Engineer: The target is a putative zinc-finger domain-containing protein from Mycobacteriales: MDCQDLVELVTAYLEDDMDPDARARFETHLGECSGCATYLEQIEQTVHTLGALPPEELDPALRDRLLDAFREWR

The starting antibody Fv, numbered sequentially along each chain, is: VH: QVQLQESGPGLVAPSQSLSITCTVSGFPMRYYFINWVRQPPGKGLEWLGMIIGERVTYYNSALKSRLSISKDNSKSQVFLKMNSLHTDDTARYYCARTGNNALEYWGQGTTLTVSS VL: DIVLTQSPASLSASVGETVTITCRASGNIDNNLAWYQQKQGKSPQLLVYYADNLEDGVPSRFSGSGSGTQYSLKINSLQPDDFGSYYCQHYGGNSVTFGGGTKLEIK

A model of the two together, with the target as the first chain:
């Protein structure tokens, strides 16, 4: 698994939508690549920040655009 | 700041079990391997095992039957359990975080003495 | 499993000399090799990762080299503070292995 493979699987990982073998490979790659671990830290901080907003302040269109950007990230 | 600190019982009798805790701070523990390494007095370093994620573990094959590594991500703690202790298990026990396939950050270690 | 053999087991040298410590692997390890310094009574400290990358804060007089099964740590212009033990380490994907160590004594 390389860094691009990890980026494509981030959403599945965060949503707990991976079989055990795939999850283990993903997590092992995190342990081998500090750049990928840092990337996950930054995403987690972003999600935490968005989750701190009141629900009525979170624009569904903004959420969808952020998720699309993650899917296209290189 | 990245920090790791070991705590353990200090002295344990032969045939008993060891439990050592590694408490970490300054990084999200889930995304990093936490390793256990020991060093008998006057001797070299011996890797025991490592854990990442929720429960992905790898062990030194020679010791696997006596070792268990677990963690509590919400408390930032990693646990080393070793059963059936011998006097040869007397050592300083370290936890360490992996970076770039190396052990980049180390705790100060805790000494275990196995003696009657 | 990969076995790492360090040589020499011990070494004495004078301040200002250049020393080389070697680590031989039982099979190709593709530069997945690190070097550590351990001073008496202290935790190990990472010096070099991926065979030749110097860890931040490590003096440039330390350098790593090698490929395949043969790796070396070179210390130029030896200082009194360099006294201690040195270990090589391999990351094998599912395991970590250490060499037996080299004790460096300053004359």
């Amino acid at each position: 698994m390389d860094c691009q493979d990890l980026v494509e699987l981030v959403t599945a990982y965060l949503e707990d939508d991976m079989d055990p073998d795939a999850r283990a490979r993903f997590e092992t790659h995190l342990g081998e690549c500090s750049g990928c671990a840092t990337y996950l830290e930054q995403i987690e901080q972003t999600v935490h920040t968005l989750g701190a907003l009141p629900p009525e302040e979170l624009d569904p269109a903004l959420r969808d655009r952020l998720l699309d950007a993650f899917r296209e990230w290189r | 700041q990245v920090q790791l600190q070991e705590s353990g019982p200090g002295l344990v009798a032969p045939s008993q079990s060891l439990s050592i805790t590694c408490t970490v701070s300054g990084f999200p523990m889930r995304y990093y391997f936490i390793n256990w390494v020991r060093q008998p007095p006057g001797k070299g370093l011996e890797w025991l095992g490592m854990i990442i994620g929720e429960r992905v573990t790898y062990y030194n094959s020679a010791l696997k039957s006596r070792l268990s590594i677990s963690k509590d991500n919400s408390k930032s703690q990693v646990f080393l359990k070793m059963n059936s202790l011998h006097t040869d298990d007397t050592a300083r026990y370290y936890c360490a975080r992996t970076g770039n396939n190396a052990l980049e950050y180390w705790g100060q270690g805790t000494t275990l003495t196995v003696s009657s | 499993d990969i076995v790492l053999t360090q040589s020499p087991a011990s070494l004495s040298a004078s301040v200002g000399e250049t020393v080389t410590i070697t680590c031989r692997a039982s099979g190709n390890i593709d530069n997945n090799l690190a070097w550590y310094q351990q001073k008496q009574g202290k935790s190990p400290q990472l010096l070099v990762y991926y065979a030749d990358n110097l860890e931040d804060g490590v003096p440039s007089r330390f350098s790593g080299s090698g490929s395949g099964t043969q790796y070396s740590l070179k210390i130029n212009s030896l200082q009194p503070d360099d006294f201690g033990s040195y270990y090589c380490q391999h990351y094998g994907g599912n395991s970590v292995t250490f060499g037996g160590g080299t004790k460096l004594e300053i004359k």

Analyst: All structures and binding outcomes here are computed predictions, not measurements.

Engineer: I use H: and L: for the binder's heavy and light chains, and no prefix for the target. Is weaker binding predicted for H:Gly53 to Ile with L:Tyr91 to Lys?

Analyst: Yes, weaker binding is predicted. In the template, meaning the best design so far, H:Gly53 in CDR-H2 grazes Glu27, while L:Tyr91 in CDR-L3 rests against Glu32 and hydrogen-bonds to it. The mutant cannot be placed reliably, so its contacts are unknown.

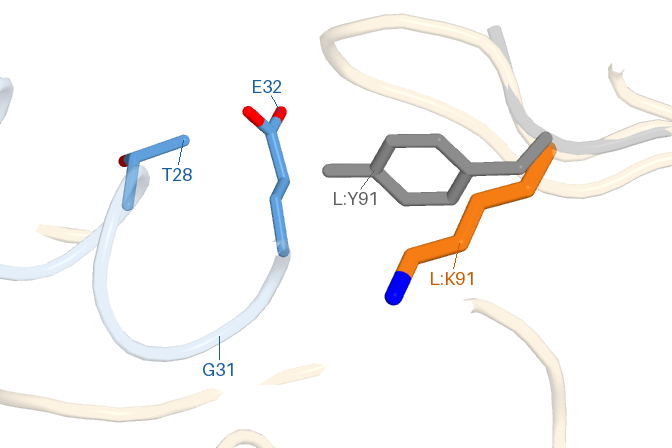
L:Tyr91 to Lys is overlaid on the template's pose, with the old side chain gray, the new one orange, and target Thr28, Gly31 and Glu32 blue. The close-ups each come from a single predicted structure, whose polar contacts are dashed; the text counts only contacts that most of the models share.

Engineer: Is predicted binding preserved with H:Phe33 to Leu and L:Tyr50 to Arg?

Analyst: No, predicted binding is reduced. H:Phe33 in CDR-H1 lies against Thr28 and Gly31, and L:Tyr50 in CDR-L2 brushes Glu32. The mutant loses both rings and has no dependable pose, so either mutation could be responsible.

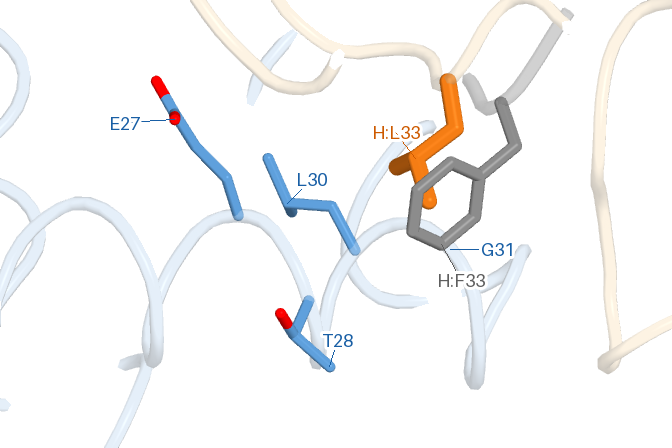
H:Phe33 to Leu is shown beside target Glu27, Thr28, Leu30 and Gly31.

Engineer: What would you anticipate from H:Gly53 to Tyr with H:Asn100 to Trp?

Analyst: A predicted decline. H:Asn100 in CDR-H3 hydrogen-bonds to Ser34 in the template. Two bulky replacements may crowd the interface, but the mutant's placement is too uncertain to confirm that.

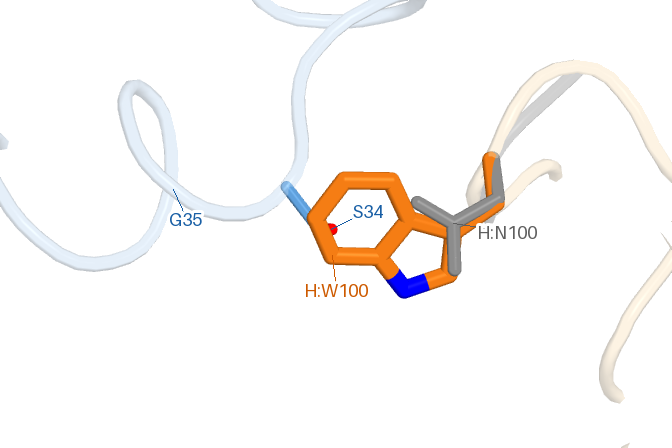
H:Asn100 to Trp is overlaid on the template's pose near target Ser34 and Gly35.

Engineer: Is modelled binding better after H:Phe33 to Leu with L:Tyr50 to Trp, or not?

Analyst: It is predicted to be worse, with no reliable pose. Keeping position L:50 aromatic does not rescue the leucine mutant. Perhaps the flat H:Phe33 ring suits the helix surface exposed at Gly31, though this pair cannot isolate that.

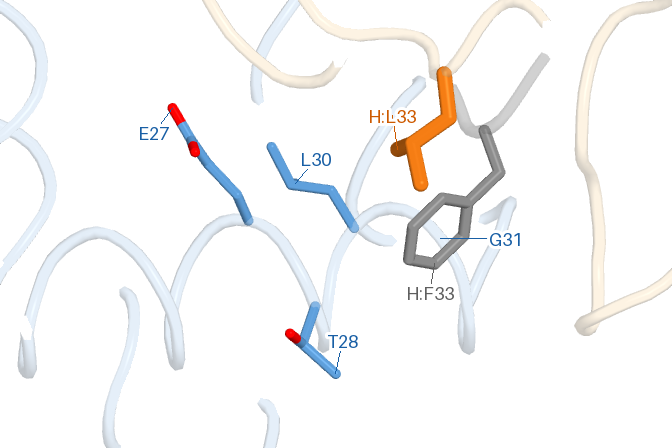
H:Phe33 to Leu appears with target Glu27, Thr28, Leu30 and Gly31.

Engineer: Rate H:Tyr31 to Arg together with H:Asn100 to Gln.

Analyst: Most likely harmful to modelled binding. H:Tyr31 in CDR-H1 sits against Leu30, Leu40, Glu41 and Glu44, and hydrogen-bonds to Glu44. Arginine could complement the acids but may cover the leucines poorly, and the longer glutamine may disturb the Ser34 bond. Without a trustworthy pose, both are guesses.

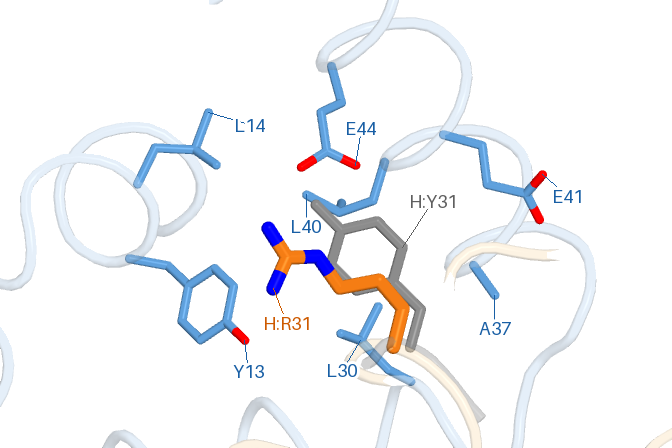
H:Tyr31 to Arg is overlaid on the template's pose among target Leu30, Leu40, Glu41 and Glu44.

Engineer: Is the mutant with H:Arg30 to Lys and L:Gly93 to Asp expected to bind less well than the template?

Analyst: No, comparable binding is expected. Either basic residue in CDR-H1 just reaches Tyr13. L:Gly93 in CDR-L3 skims Thr28 and Glu32, whereas aspartate makes no lasting contact. Elsewhere, H:Val56 settles against Glu27. The template stays.

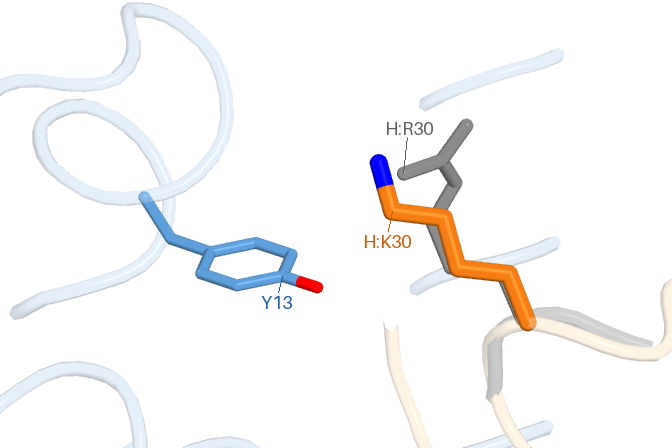
H:Arg30 to Lys is shown beside target Tyr13.

Engineer: Is modelled binding preserved with H:Tyr31 to Arg and L:Gly93 to Asp?

Analyst: No, it is predicted to fall, and no clear pose emerges. The aspartate is tolerated in the previous mutant, so I suspect the loss of the H:Tyr31 ring and its packing.

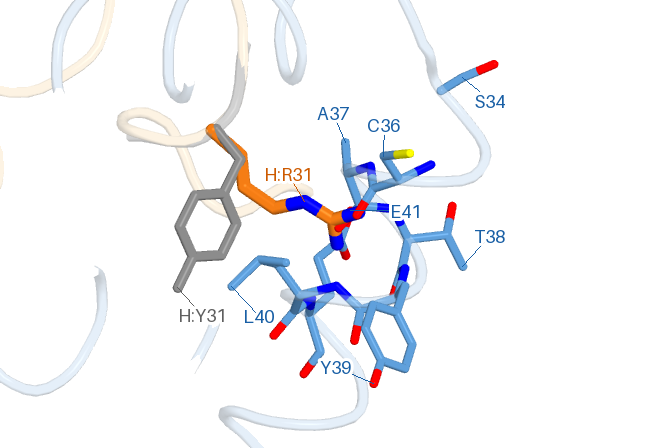
H:Tyr31 to Arg is overlaid on the template's pose near target Ala37, Leu40 and Glu41.

Engineer: What would you anticipate from H:Pro28 to Asn with H:Tyr31 to Phe?

Analyst: A large predicted improvement, and this becomes the template. In CDR-H1, H:Asn28 keeps proline's packing against Glu41 and adds a hydrogen bond to it from the backbone, where proline has no NH to donate. H:Phe31 gives up the Glu44 hydrogen bond and the Leu30 contact, but gains Tyr13 and Leu14, a greasy patch that plausibly suits a ring without a hydroxyl.

Elsewhere, H:Arg30 bonds to the Leu14 backbone, H:Thr98 meets Gly31, H:Phe33 trades Thr28 for Glu27, and L:Tyr91 lets go of Glu32. Neither mutation can be credited alone.

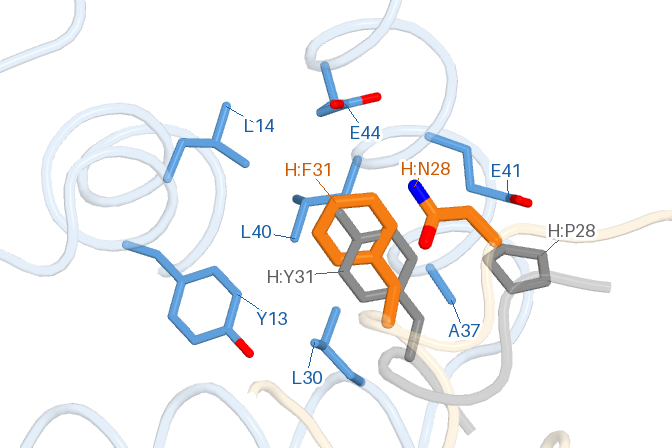
H:Tyr31 to Phe and H:Pro28 to Asn are shown with target Tyr13, Leu14, Leu40, Glu41 and Glu44.

Engineer: Is predicted binding better after H:Tyr32 to Arg with L:Tyr50 to Arg?

Analyst: No, it is predicted to be worse. H:Tyr32 in CDR-H1 lies against Ala37 and Glu41 and hydrogen-bonds to the latter. Arginine keeps Ala37, forms a salt bridge with Glu41 and bonds to Ser34 and Thr38, while H:Asn100 loses its Ser34 bond. L:Arg50 holds the Glu32 backbone as the template's tyrosine does. The added polar contacts may not repay the loss of the rings.

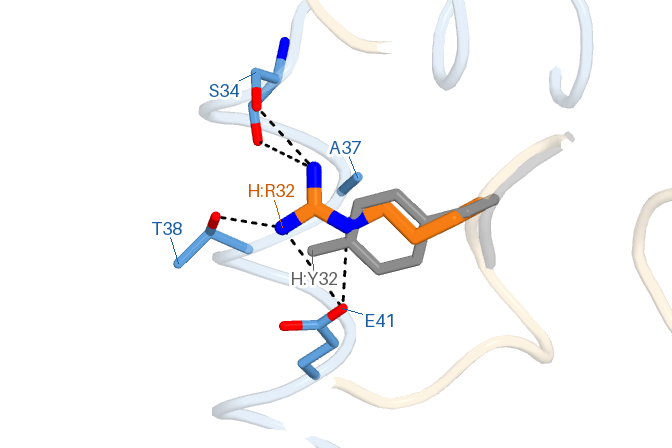
H:Tyr32 to Arg appears with target Ser34, Ala37, Thr38 and Glu41.

Engineer: Is H:Tyr32 to Gln alone expected to strengthen binding?

Analyst: No, it is predicted to weaken it greatly, leaving no credible pose. Glutamine can hydrogen-bond too, so I infer that the ring's fit against Ala37 and Glu41 matters.

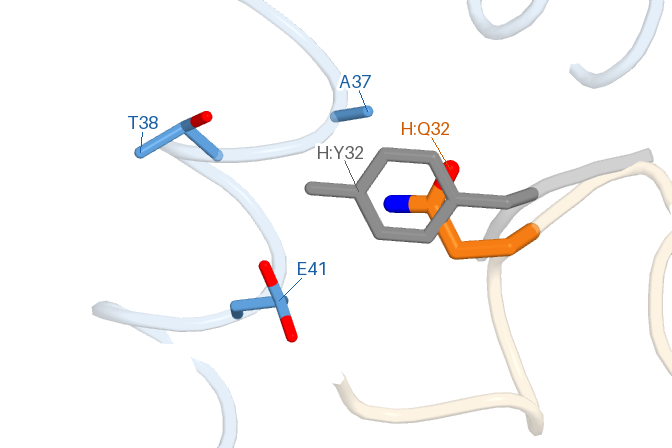
H:Tyr32 to Gln is overlaid on the template's pose near target Ala37, Thr38 and Glu41.

Engineer: Rate H:Phe33 to Tyr combined with H:Gly53 to Phe.

Analyst: Harmful, by the prediction. H:Tyr33 keeps Gly31 and swaps packing against Glu27 for a bond to its backbone. H:Phe53 covers Glu27 and Leu30, but H:Ile52 loses both, and H:Arg30 loses its Leu14 bond. The new ring seems to displace a neighbour that already serves that surface.

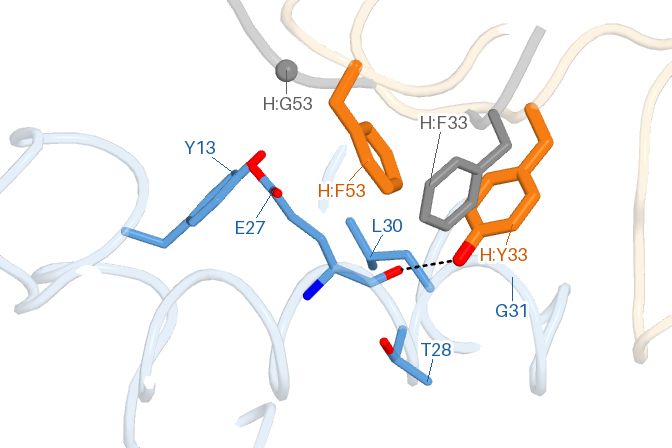
H:Phe33 to Tyr and H:Gly53 to Phe are shown with target Glu27, Leu30 and Gly31.

Engineer: Is weaker binding expected from L:Tyr50 to Ala?

Analyst: Yes, weaker binding is expected. Alanine cannot reach the Glu32 backbone, so that hydrogen bond disappears. H:Phe33 also leaves Glu27, H:Thr98 leaves Gly31, H:Arg30 shifts from Leu14 to Tyr13, and H:Phe31 picks up Leu30. The tyrosine may help set the binder's overall seating.

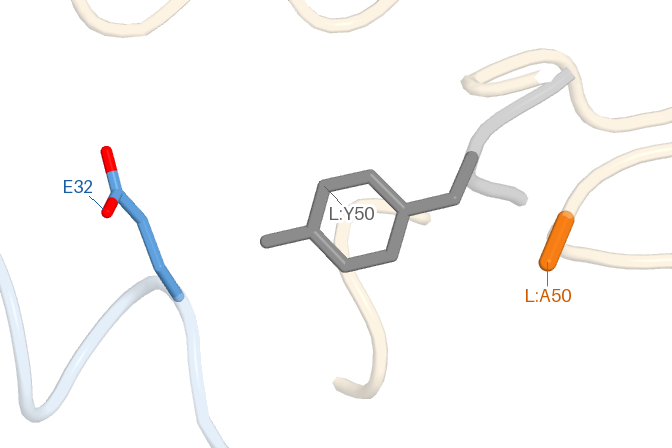
L:Tyr50 to Ala is shown beside target Glu32.

Engineer: Is computed binding preserved with H:Arg30 to Lys and H:Asn101 to Gly?

Analyst: No, predicted binding drops sharply. In the template, H:Arg30 bonds to the Leu14 backbone, while H:Asn101 in CDR-H3 bonds to the Gly31 and Glu32 backbones and leans on Glu32. The mutant has no reliable pose, so contacts cannot apportion the loss. The earlier tolerance of lysine comes from a template without the Leu14 bond.

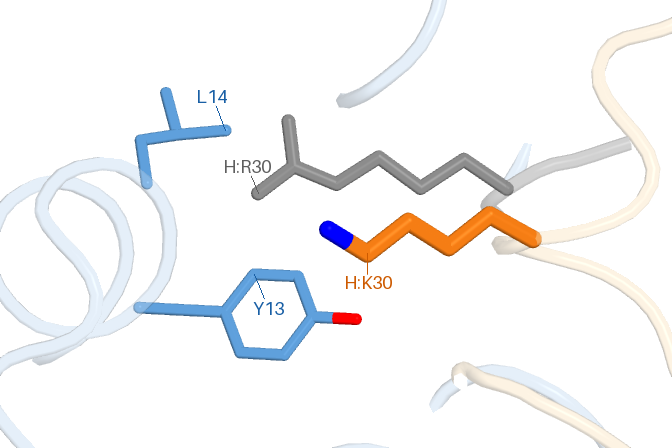
H:Arg30 to Lys appears with target Tyr13 and Leu14.

Engineer: What would you anticipate from H:Phe31 to Ile with H:Thr98 to Gln?

Analyst: A decline in modelled binding. Isoleucine touches Ala37, Leu40 and Glu41 but misses Tyr13, Leu14 and Glu44, and H:Arg30 loses its Leu14 bond. H:Gln98 in CDR-H3 still meets Gly31. H:Glu104 gains a bond to Ser34, while H:Arg55 approaches the like-charged Arg23. Isoleucine's shorter reach is a plausible cause, though not an isolated one.

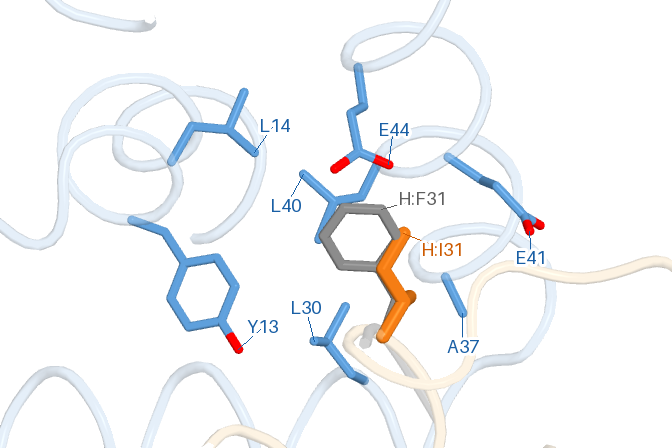
H:Phe31 to Ile is shown among target Tyr13, Leu14, Ala37, Leu40, Glu41 and Glu44.

Engineer: Is modelled binding better after H:Val56 to Asp, or not?

Analyst: Better, the prediction says, and this becomes the template. Valine in CDR-H2 only grazes Glu27. Aspartate rests against it and forms a salt bridge with Arg23, an attraction that apparently outweighs having Glu27's negative charge close by.

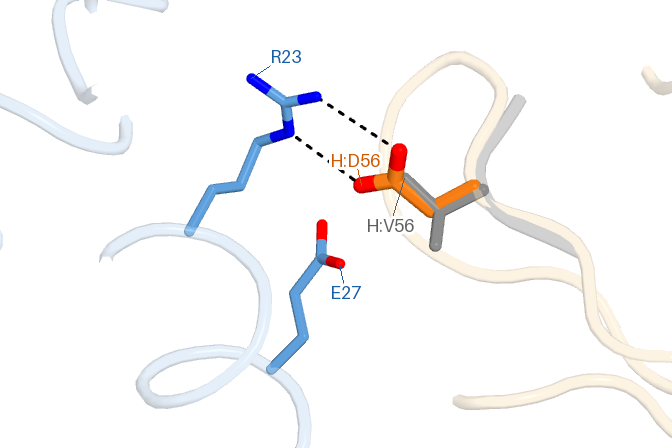
H:Val56 to Asp is shown with target Arg23 and Glu27.

Engineer: Is H:Asn28 to Ser with H:Asn101 to Gly expected to strengthen binding?

Analyst: No, it is predicted to be neutral, so the template stays. Serine reproduces asparagine's contacts with Glu41 and its hydrogen bond to Glu44. Glycine keeps the backbone bond to Gly31 but loses the Glu32 packing. New contacts from H:Phe31 and L:Tyr91 may offset bonds lost by H:Arg30 and H:Asn100. Glycine at H:101 is thus tolerable in this setting.

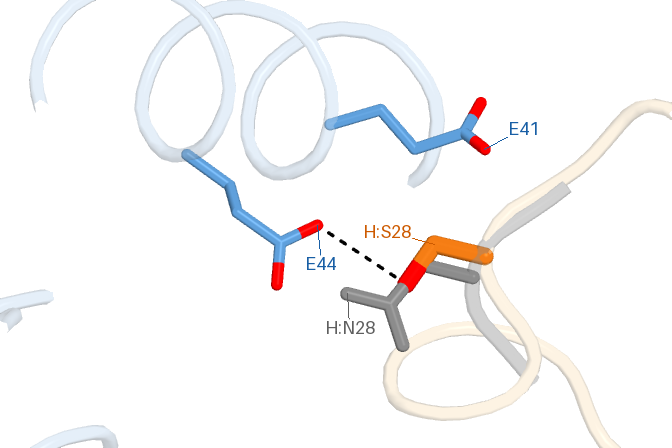
H:Asn28 to Ser appears with target Glu41 and Glu44.

Engineer: Rate H:Asn101 to Ser together with L:Tyr91 to His.

Analyst: Beneficial to predicted binding, and both enter the template. Serine retains the backbone bond to Gly31 and drops the Glu32 packing, while neither tyrosine nor histidine at L:91 touches the target consistently. These contacts do not explain the gain or say which mutation supplies it.

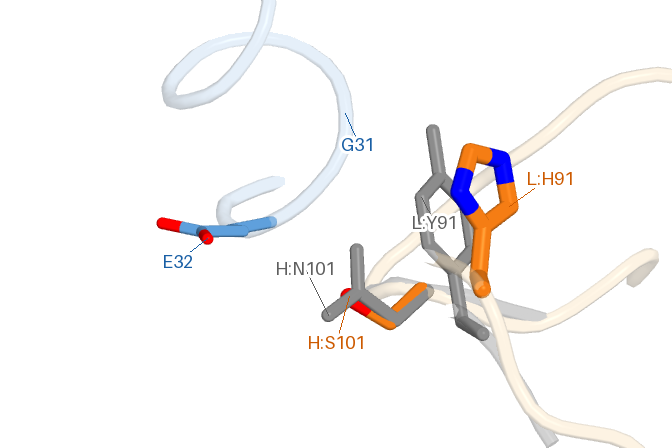
H:Asn101 to Ser and L:Tyr91 to His are shown with target Gly31 and Glu32.

Engineer: Is the H:Arg55 to Val mutant predicted to bind less well than the template?

Analyst: No, comparable binding is predicted. This CDR-H2 arginine only skims Asp16, and valine makes no persistent contact, so there seems little to lose. The mutation is not kept.

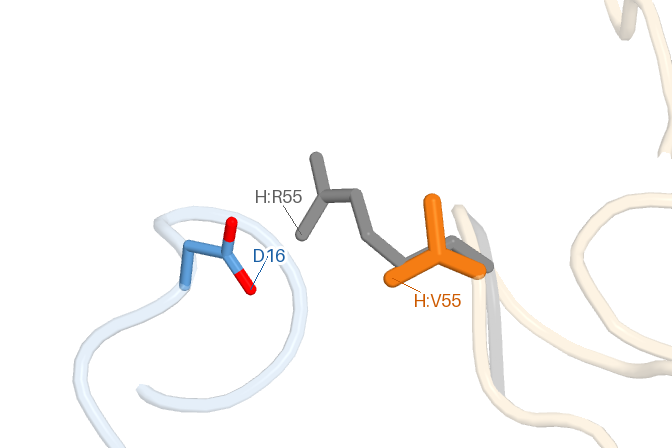
H:Arg55 to Val is shown beside target Asp16.

Engineer: Which design is best overall?

Analyst: The one carrying H:Pro28 to Asn, H:Tyr31 to Phe, H:Val56 to Asp, H:Asn101 to Ser and L:Tyr91 to His. It is predicted to bind far better than the start, with a confidently modelled interface: VH: QVQLQESGPGLVAPSQSLSITCTVSGFNMRFYFINWVRQPPGKGLEWLGMIIGERDTYYNSALKSRLSISKDNSKSQVFLKMNSLHTDDTARYYCARTGNSALEYWGQGTTLTVSS VL: DIVLTQSPASLSASVGETVTITCRASGNIDNNLAWYQQKQGKSPQLLVYYADNLEDGVPSRFSGSGSGTQYSLKINSLQPDDFGSYYCQHHGGNSVTFGGGTKLEIK

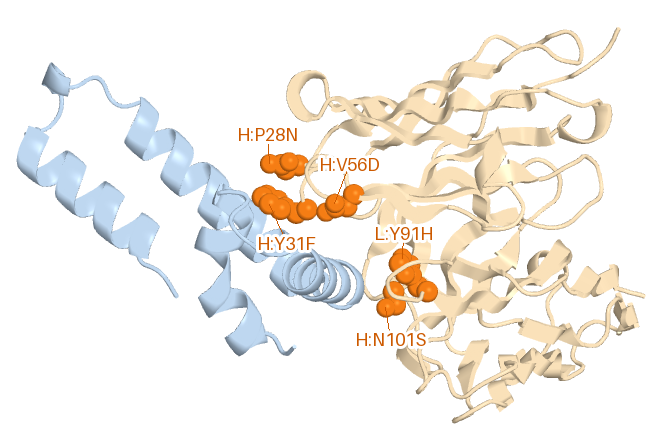
The final complex shows the target in pale blue and the binder in pale orange, with side chains that differ from the start as orange spheres.

Engineer: What does this target want from a binder?

Analyst: The predictions favor an aromatic core in CDR-H1: H:Phe31 across Tyr13, Leu14 and Leu40, H:Tyr32 on Ala37 and Glu41, and H:Phe33 over Glu27 and Gly31. Beside it, they favor a small polar residue at H:28 whose backbone can bond to Glu41, and H:Arg30, which in the final model reaches Leu14 and forms a salt bridge with Glu44.

In CDR-H2, the favored arrangement has hydrophobic H:Ile52 on Glu27 and Leu30 and an acid at H:56 facing Arg23. H:Asn100 and H:Ser101 hold Gly31 through backbone bonds, and L:Tyr50 reaches the Glu32 backbone.

The predictions discourage replacing the rings at H:31, H:32, H:33 or L:50 with nonaromatic side chains, even arginine next to the target's acids, and adding bulk at H:53 or H:100. Only H:32 and L:50 have single mutations behind that warning, so the rest is less certain.